Interviewer: A phenylalanine on a loop stands out at this site on anthranilate synthase component II, from Bacteroidota. The target sequence is: MQVLIIDNNDSFTYNIVNILRNIENVNFDVLLTNKISIDTLQSYDKIIISPGPGKPCDFPLLNDVITCCIKTKKPLLGVCLGHQTICEYFGGELVQLKSVIHGQKHLVQINNNSYIYKSLPANIEVGLYHSWTINPKTLPNCLEITGITSDKRLMSIKHKEYDIYGLQFHPESFMTKYGNKILENFIKI

The starting minibinder, 65 residues long, is: QPSFPYGLSSEEAAQLLVDMAEEQGLDAEEVRRVLKKFNDPQLYEMYRYFKQQPELMREFVEENQ

Computed backbone of the complex, before any changes:
Amino acid sequence: MQVLIIDNNDSFTYNIVNILRNIENVNFDVLLTNKISIDTLQSYDKIIISPGPGKPCDFPLLNDVITCCIKTKKPLLGVCLGHQTICEYFGGELVQLKSVIHGQKHLVQINNNSYIYKSLPANIEVGLYHSWTINPKTLPNCLEITGITSDKRLMSIKHKEYDIYGLQFHPESFMTKYGNKILENFIKI
Amino acid sequence: QPSFPYGLSSEEAAQLLVDMAEEQGLDAEEVRRVLKKFNDPQLYEMYRYFKQQPELMREFVEENQ
């Protein structure tokens, strides 16, 4: 199993690395976004887009990564910024939160029929670190909601056709109790 | 290769967490055993979280024993 972690120059990327190190038969590389080539994606079975500072428009090459994953049917996971990039790629609109979330624990109702959530309870605690979110009223028809808070904040999505997943929360955070299992489930697709 | 935040070692982050926990009346050795379950970036994350909300440390330690 060959996994590429696309690093948007984020301190949380190495939380993800530490989780993957504990999964058997997984090899992975970490590449900065400005070091990737679309041709080199052919060497990887699965792609993870890390969290990062700023907005999707600061990382335009990531749209080409998503296009490549669609064409090649490679499983793709976007975390925080990566989630926002995937949602925006398909037509979702970013909105800025009134207040930046600098680490908060929240309860998320998940669709545990979704593959990455298999064997998890219907409500999970997650860690949040973001200042932008997707307006759920703008979510395109090709994306389904797989995680949402009680006050209707969008927390995760899956593409209805492809193995493309987005998480607004941080599965790699200490606050996300089942984060290791979520990442392990993605890797095993 | 990014340095772990501000050059803070995992040992230093763990000690800061132990110090904060002792201020909350928690046993230092018990806290150290709990912290061994977490990787270096998570320890820094925990330090930032509990610095703002030290009163939550008791429940956290109890849940992770």

How does the binder meet that ring?

Designer: All structures and binding effects here come from prediction, with no laboratory measurement behind them. The ring is the target's Phe174, surrounded by the binder's Phe38, Gln42, Glu45, Met46, Tyr49, Phe50 and Phe60. Nearby, binder Asn39 and Pro41 rest against a target helix carrying Tyr14, Asn15 and Asn18. Each set of binder swaps is compared with the best so far, the working design.

Interviewer: What do F38L, Q42K, M46A and F50Y do together?

Designer: That design underperforms in silico and is dropped. All four original residues touch the target's Phe174, and Gln42 also hydrogen-bonds to the backbone of target Glu172. Afterwards there is no reliable docking. Disturbing the cradle around the ring may be responsible, but no single swap can be blamed.

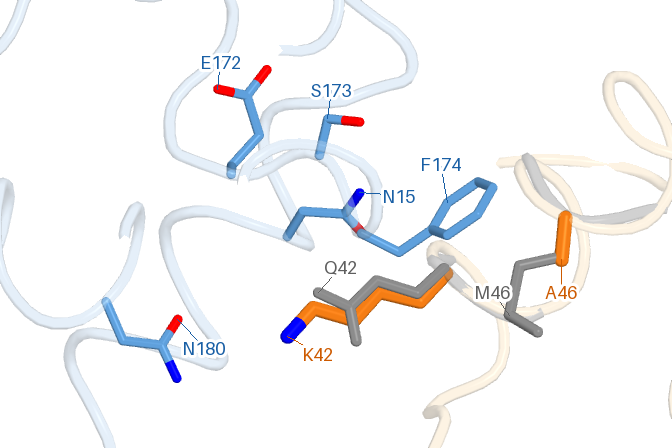
Q42K and M46A near target Glu172 and Phe174, with old side chains gray, new ones orange and target residues blue. The close-ups each come from a single predicted structure, whose polar contacts are dashed; a bond that most other predictions lack is treated as absent in the text.

Interviewer: And Q42W alone?

Designer: It is predicted to be damaging, so glutamine stays. With tryptophan, the binder finds no convincing placement. The bulky ring probably cannot fit beside target Phe174 while reaching the Glu172 backbone as the slender amide does.

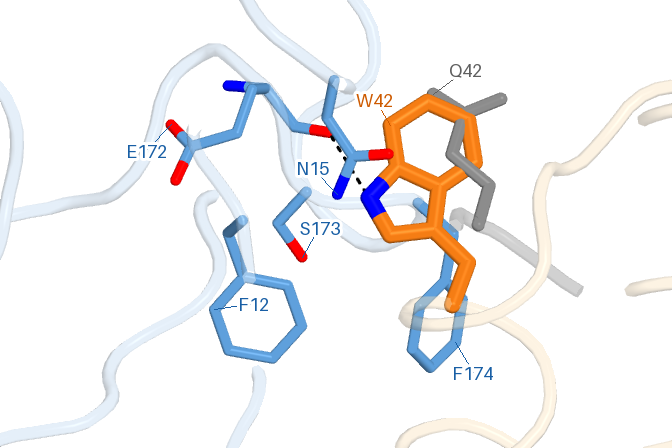
Q42W beside target Glu172, Ser173 and Phe174.

Interviewer: What about D40P?

Designer: This swap outperforms in silico and enters the working design. Asp40 has no lasting target contact, and proline only grazes target Asn18. However, binder Pro41 now lies against Asn18, and binder Glu45 gains a hydrogen bond to target Asn15. Proline often suits the start of a helix, so it may help by settling the binder's third helix.

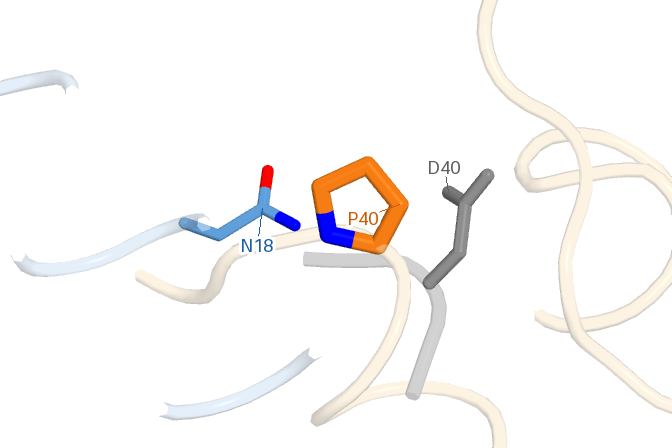
D40P near target Asn18.

Interviewer: How do P2N, Y6V, F50L and E63D fare?

Designer: They are predicted to be strongly deleterious and are discarded, with no trustworthy complex emerging. In the working design, Pro2 and Tyr6 make no consistent target contact, Phe50 leans on target Phe174, and Glu63 forms a salt bridge with target Lys105. Shrinking those last two side chains could weaken both interactions, though their effects are not separated.

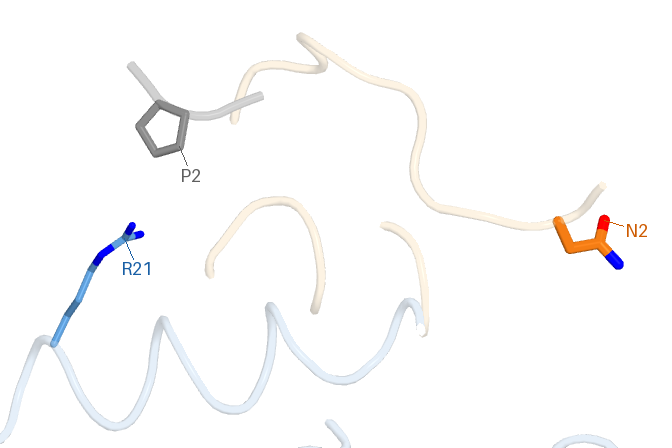
P2N near target Arg21, with the variant overlaid on the earlier design's pose.

Interviewer: What happens with Y6E?

Designer: It is predicted to be neutral, and the working design keeps tyrosine. Neither side chain holds a contact with the target, which may explain why trading a ring for a charge matters so little.

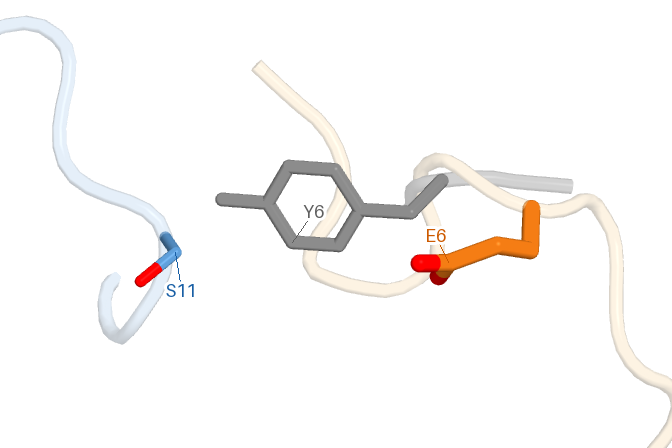
Y6E near target Ser11.

Interviewer: And E45L?

Designer: Leucine underperforms badly in silico, so glutamate remains. Binder Glu45 nestles against target Phe12, Tyr129, Ser173 and Phe174, hydrogen-bonding to Asn15, Tyr129, Ser173 and the Phe174 backbone. Leucine can make no such side-chain bonds, and the docking becomes uncertain. Despite its aromatic walls, this pocket appears to need a hydrogen-bond acceptor.

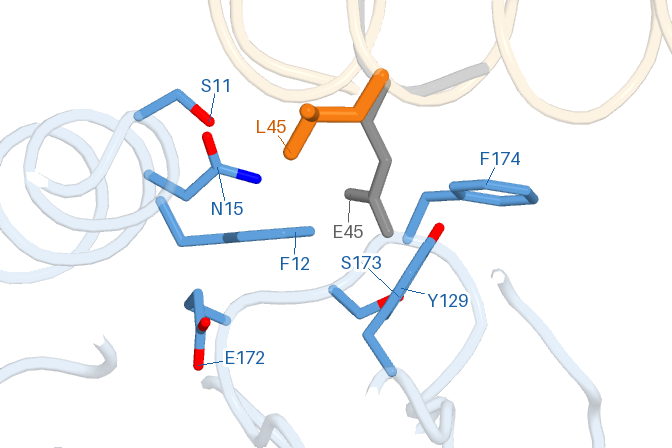
E45L among target Phe12, Asn15, Tyr129 and Ser173, with the variant overlaid on the earlier design's pose.

Interviewer: What does P41G do?

Designer: It is predicted to be highly advantageous and joins D40P in the working design. Pro41 presses on target Tyr14, Asn15 and Asn18, whereas glycine just brushes them, and the binder shifts position. Removing the ring may let the helices settle together more comfortably, or relieve the stiffness of consecutive prolines. More contact at one residue need not mean a better fit overall.

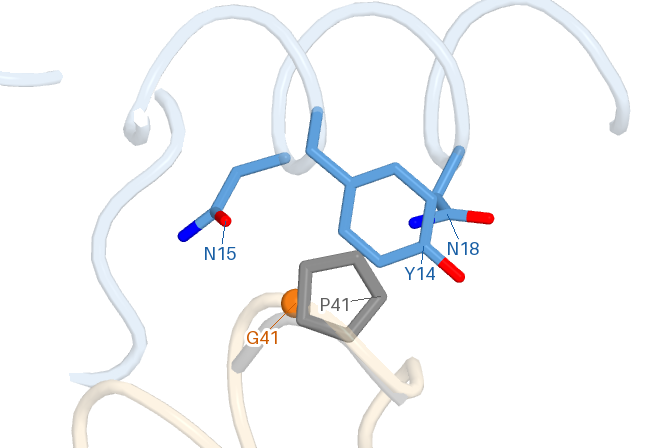
P41G facing target Tyr14, Asn15 and Asn18.

Interviewer: How about N39Q?

Designer: The prediction is deleterious, and asparagine stays. Asn39 sits against target Asn18, but the longer glutamine only skims Asn18 and Asn22. Binder Glu45 also loses its hydrogen bond to target Asn15. The amide chemistry is unchanged, so length seems to matter here.

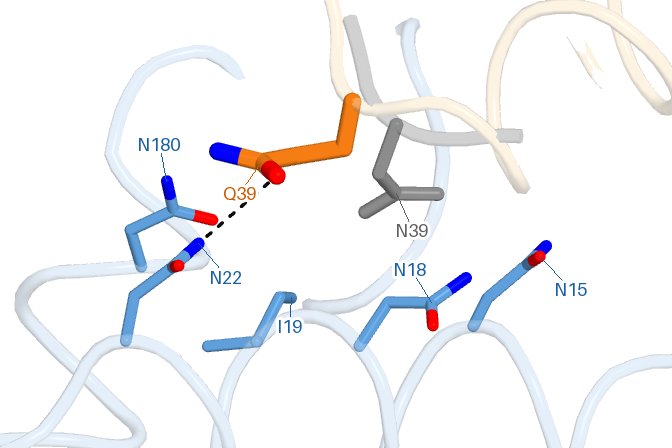
N39Q near target Asn18 and Asn22.

Interviewer: And R48L?

Designer: That swap underperforms in silico and is left behind. Neither arginine nor leucine steadily touches the target, yet the binder moves. The contacts do not explain the result.

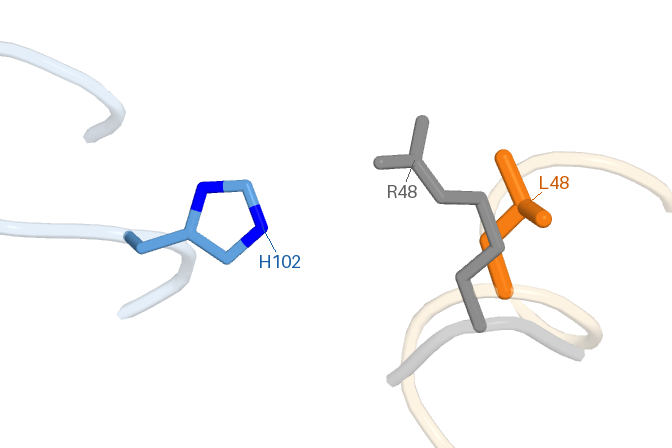
R48L near target His102.

Interviewer: What comes of G41L, E45R, R48K and Q52M?

Designer: The combination is predicted to be severely damaging and is set aside. No dependable binding arrangement appears. Leucine adds bulk where Gly41 faces the target helix, and arginine puts a long, positive donor where Glu45 accepts hydrogen bonds. Either could hurt. The original Arg48 and Gln52 have no regular target partners, but their swaps cannot be cleared.

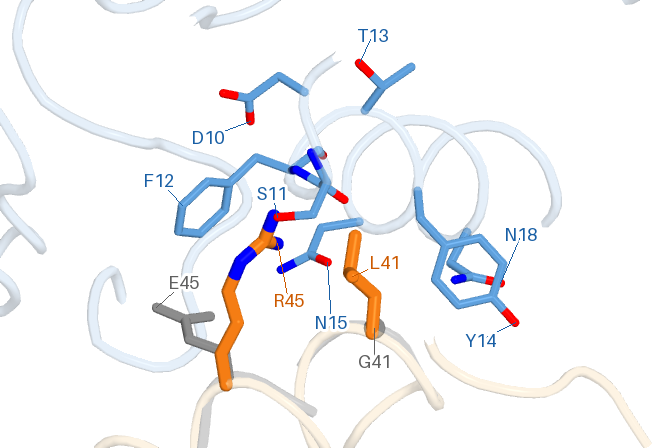
E45R and G41L near target Phe12, Tyr14, Asn15 and Asn18, with the variant overlaid on the earlier design's pose.

Interviewer: What about P40L, Y49F, Q53I and E63S?

Designer: This design underperforms by a wide margin in silico, and none of it is kept. Pro40, by now resting on target Tyr14, becomes a leucine that merely grazes Asn18. Phe49 keeps tyrosine's contacts with target Phe174 and Met175 and adds Gly103. Ile53 loses glutamine's faint touch on Gly103, and Ser63 cannot maintain the salt bridge to target Lys105. The lost proline packing and charge pairing are plausible causes, though neither is isolated.

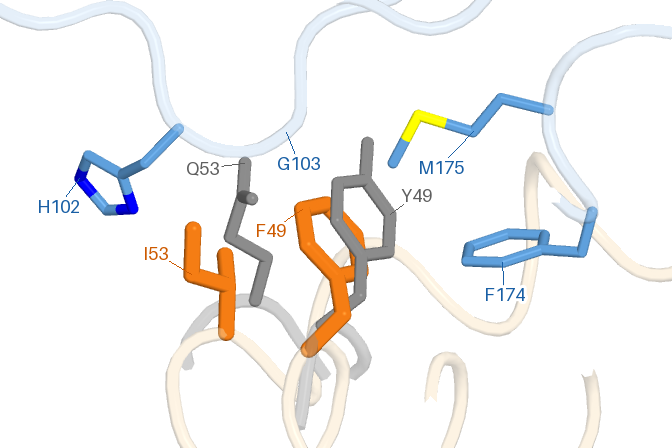
Y49F and Q53I near target His102, Gly103, Phe174 and Met175.

Interviewer: And S3Y, P5K, Q53R and M57I?

Designer: Together they are predicted to be beneficial, and all four enter the working design. Tyr3 lies against target Tyr14, where serine had no firm contact. Arg53 hydrogen-bonds to the backbone of target His102, where glutamine only brushed Gly103. Positions 5 and 57 have no stable target contact before or after. An aromatic partner and a long donor plausibly extend the interface, but the credit belongs to the group.

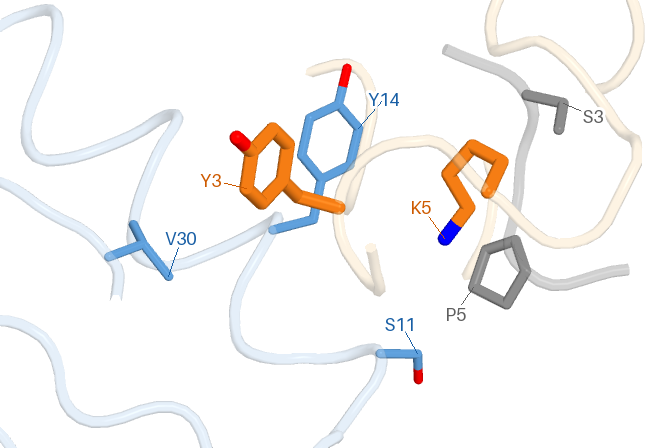
S3Y and P5K near target Ser11 and Tyr14, with the old binder overlaid on the new pose.

Interviewer: What does Q42N do?

Designer: It is predicted to be strongly deleterious, so Gln42 stays. Asparagine still bonds to the target's Glu172 backbone and touches Phe174, but the binder shifts. Binder Tyr3 leaves target Tyr14, and the hydrogen bonds from binder Glu45 to Asn15 and binder Arg53 to His102 disappear. The shorter side chain may keep its own bond by pulling everything else out of line.

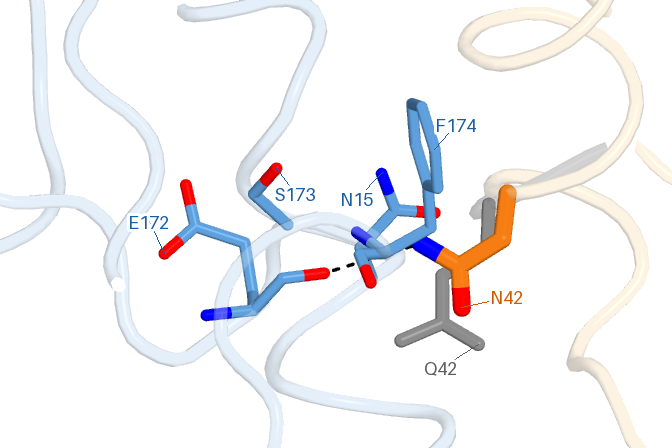
Q42N beside target Glu172 and Phe174.

Interviewer: How do P2Q, E45F, R53E and F60M turn out?

Designer: They underperform sharply in silico and are dropped, with no credible docking. Pro2 only skims target Ser11 and Tyr14, but the others have more to lose. Phenylalanine lacks Glu45's acceptors, glutamate cannot donate Arg53's bond to target His102, and methionine replaces a ring touching target Phe174. The result fits a need for glutamate at 45 without isolating it.

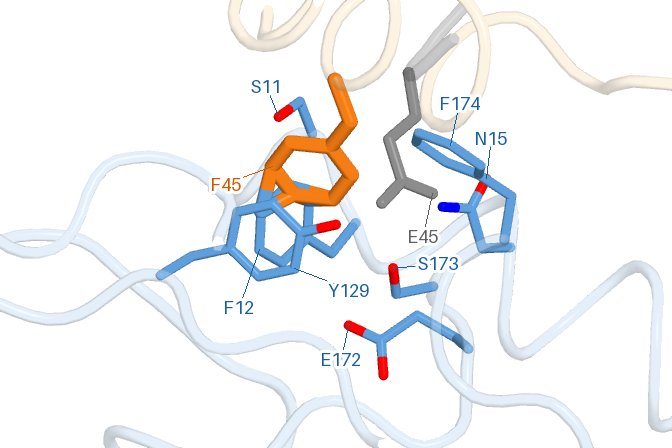
E45F among target Phe12, Asn15, Tyr129 and Ser173.

Interviewer: And R33D?

Designer: It is predicted to be tolerated, with no clear gain, so arginine remains. This position in the binder's second helix engages the target with neither residue, which probably explains why reversing the charge changes little.

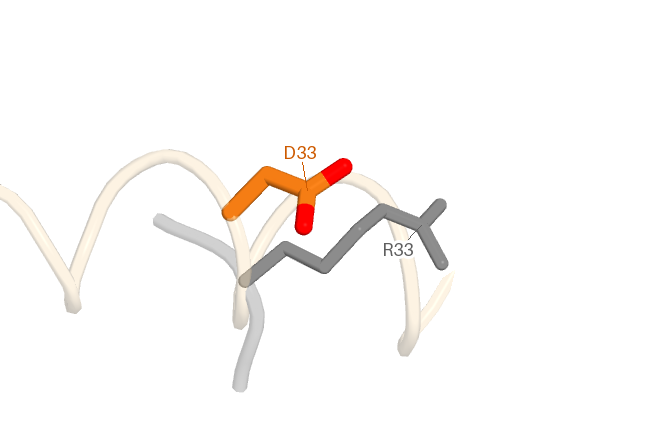
R33D, with no target residue close enough to be drawn.

Interviewer: What about Q42R?

Designer: Arginine is predicted to be very damaging and is not adopted. Gln42's contacts with target Glu172 and Phe174 give way to an unresolved placement. A nearby glutamate might seem to invite a positive charge, but the existing bond is to its backbone. Since larger, shorter and charged replacements all fare worse, the site seems to suit glutamine's particular reach and neutral amide.

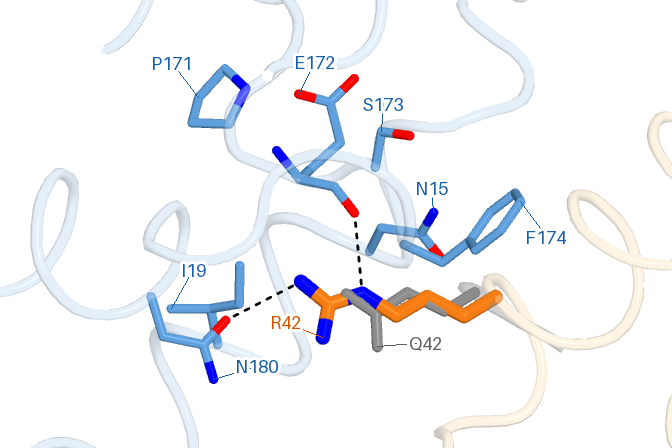
Q42R near target Glu172, Ser173 and Phe174.

Interviewer: Which design is best overall?

Designer: The one carrying S3Y, P5K, D40P, P41G, Q53R and M57I. It far outperforms the start in silico, with a confidently predicted interface. Its sequence is: QPYFKYGLSSEEAAQLLVDMAEEQGLDAEEVRRVLKKFNPGQLYEMYRYFKQRPELIREFVEENQ

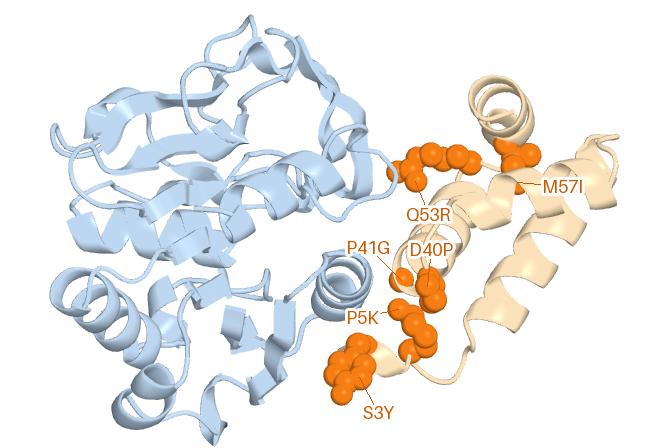
The whole final complex, with the target pale blue, the binder pale orange and side chains that differ from the start as orange spheres.

Interviewer: So what does this target want from a binder?

Designer: The predictions favor glutamate at binder position 45, accepting hydrogen bonds from target Asn15, Tyr129, Ser173 and the Phe174 backbone, and glutamine at 42, reaching the Glu172 backbone. Around target Phe174, the best design retains a largely hydrophobic cradle of Phe38, Met46, Tyr49, Phe50 and Phe60, although these are never varied singly.

Against the target helix, the predictions favor a short amide at 39, proline at 40 and glycine at 41. Tyr3 against target Tyr14 and Arg53 bonding to target His102 look useful, with support only as part of a group. Binder positions 6 and 33 each tolerate an acidic swap.

The predictions argue against replacing Glu45 with a hydrophobic residue, changing the length or charge of Gln42, lengthening Asn39, or putting leucine in place of Arg48, even though that arginine has no steady partner on the target.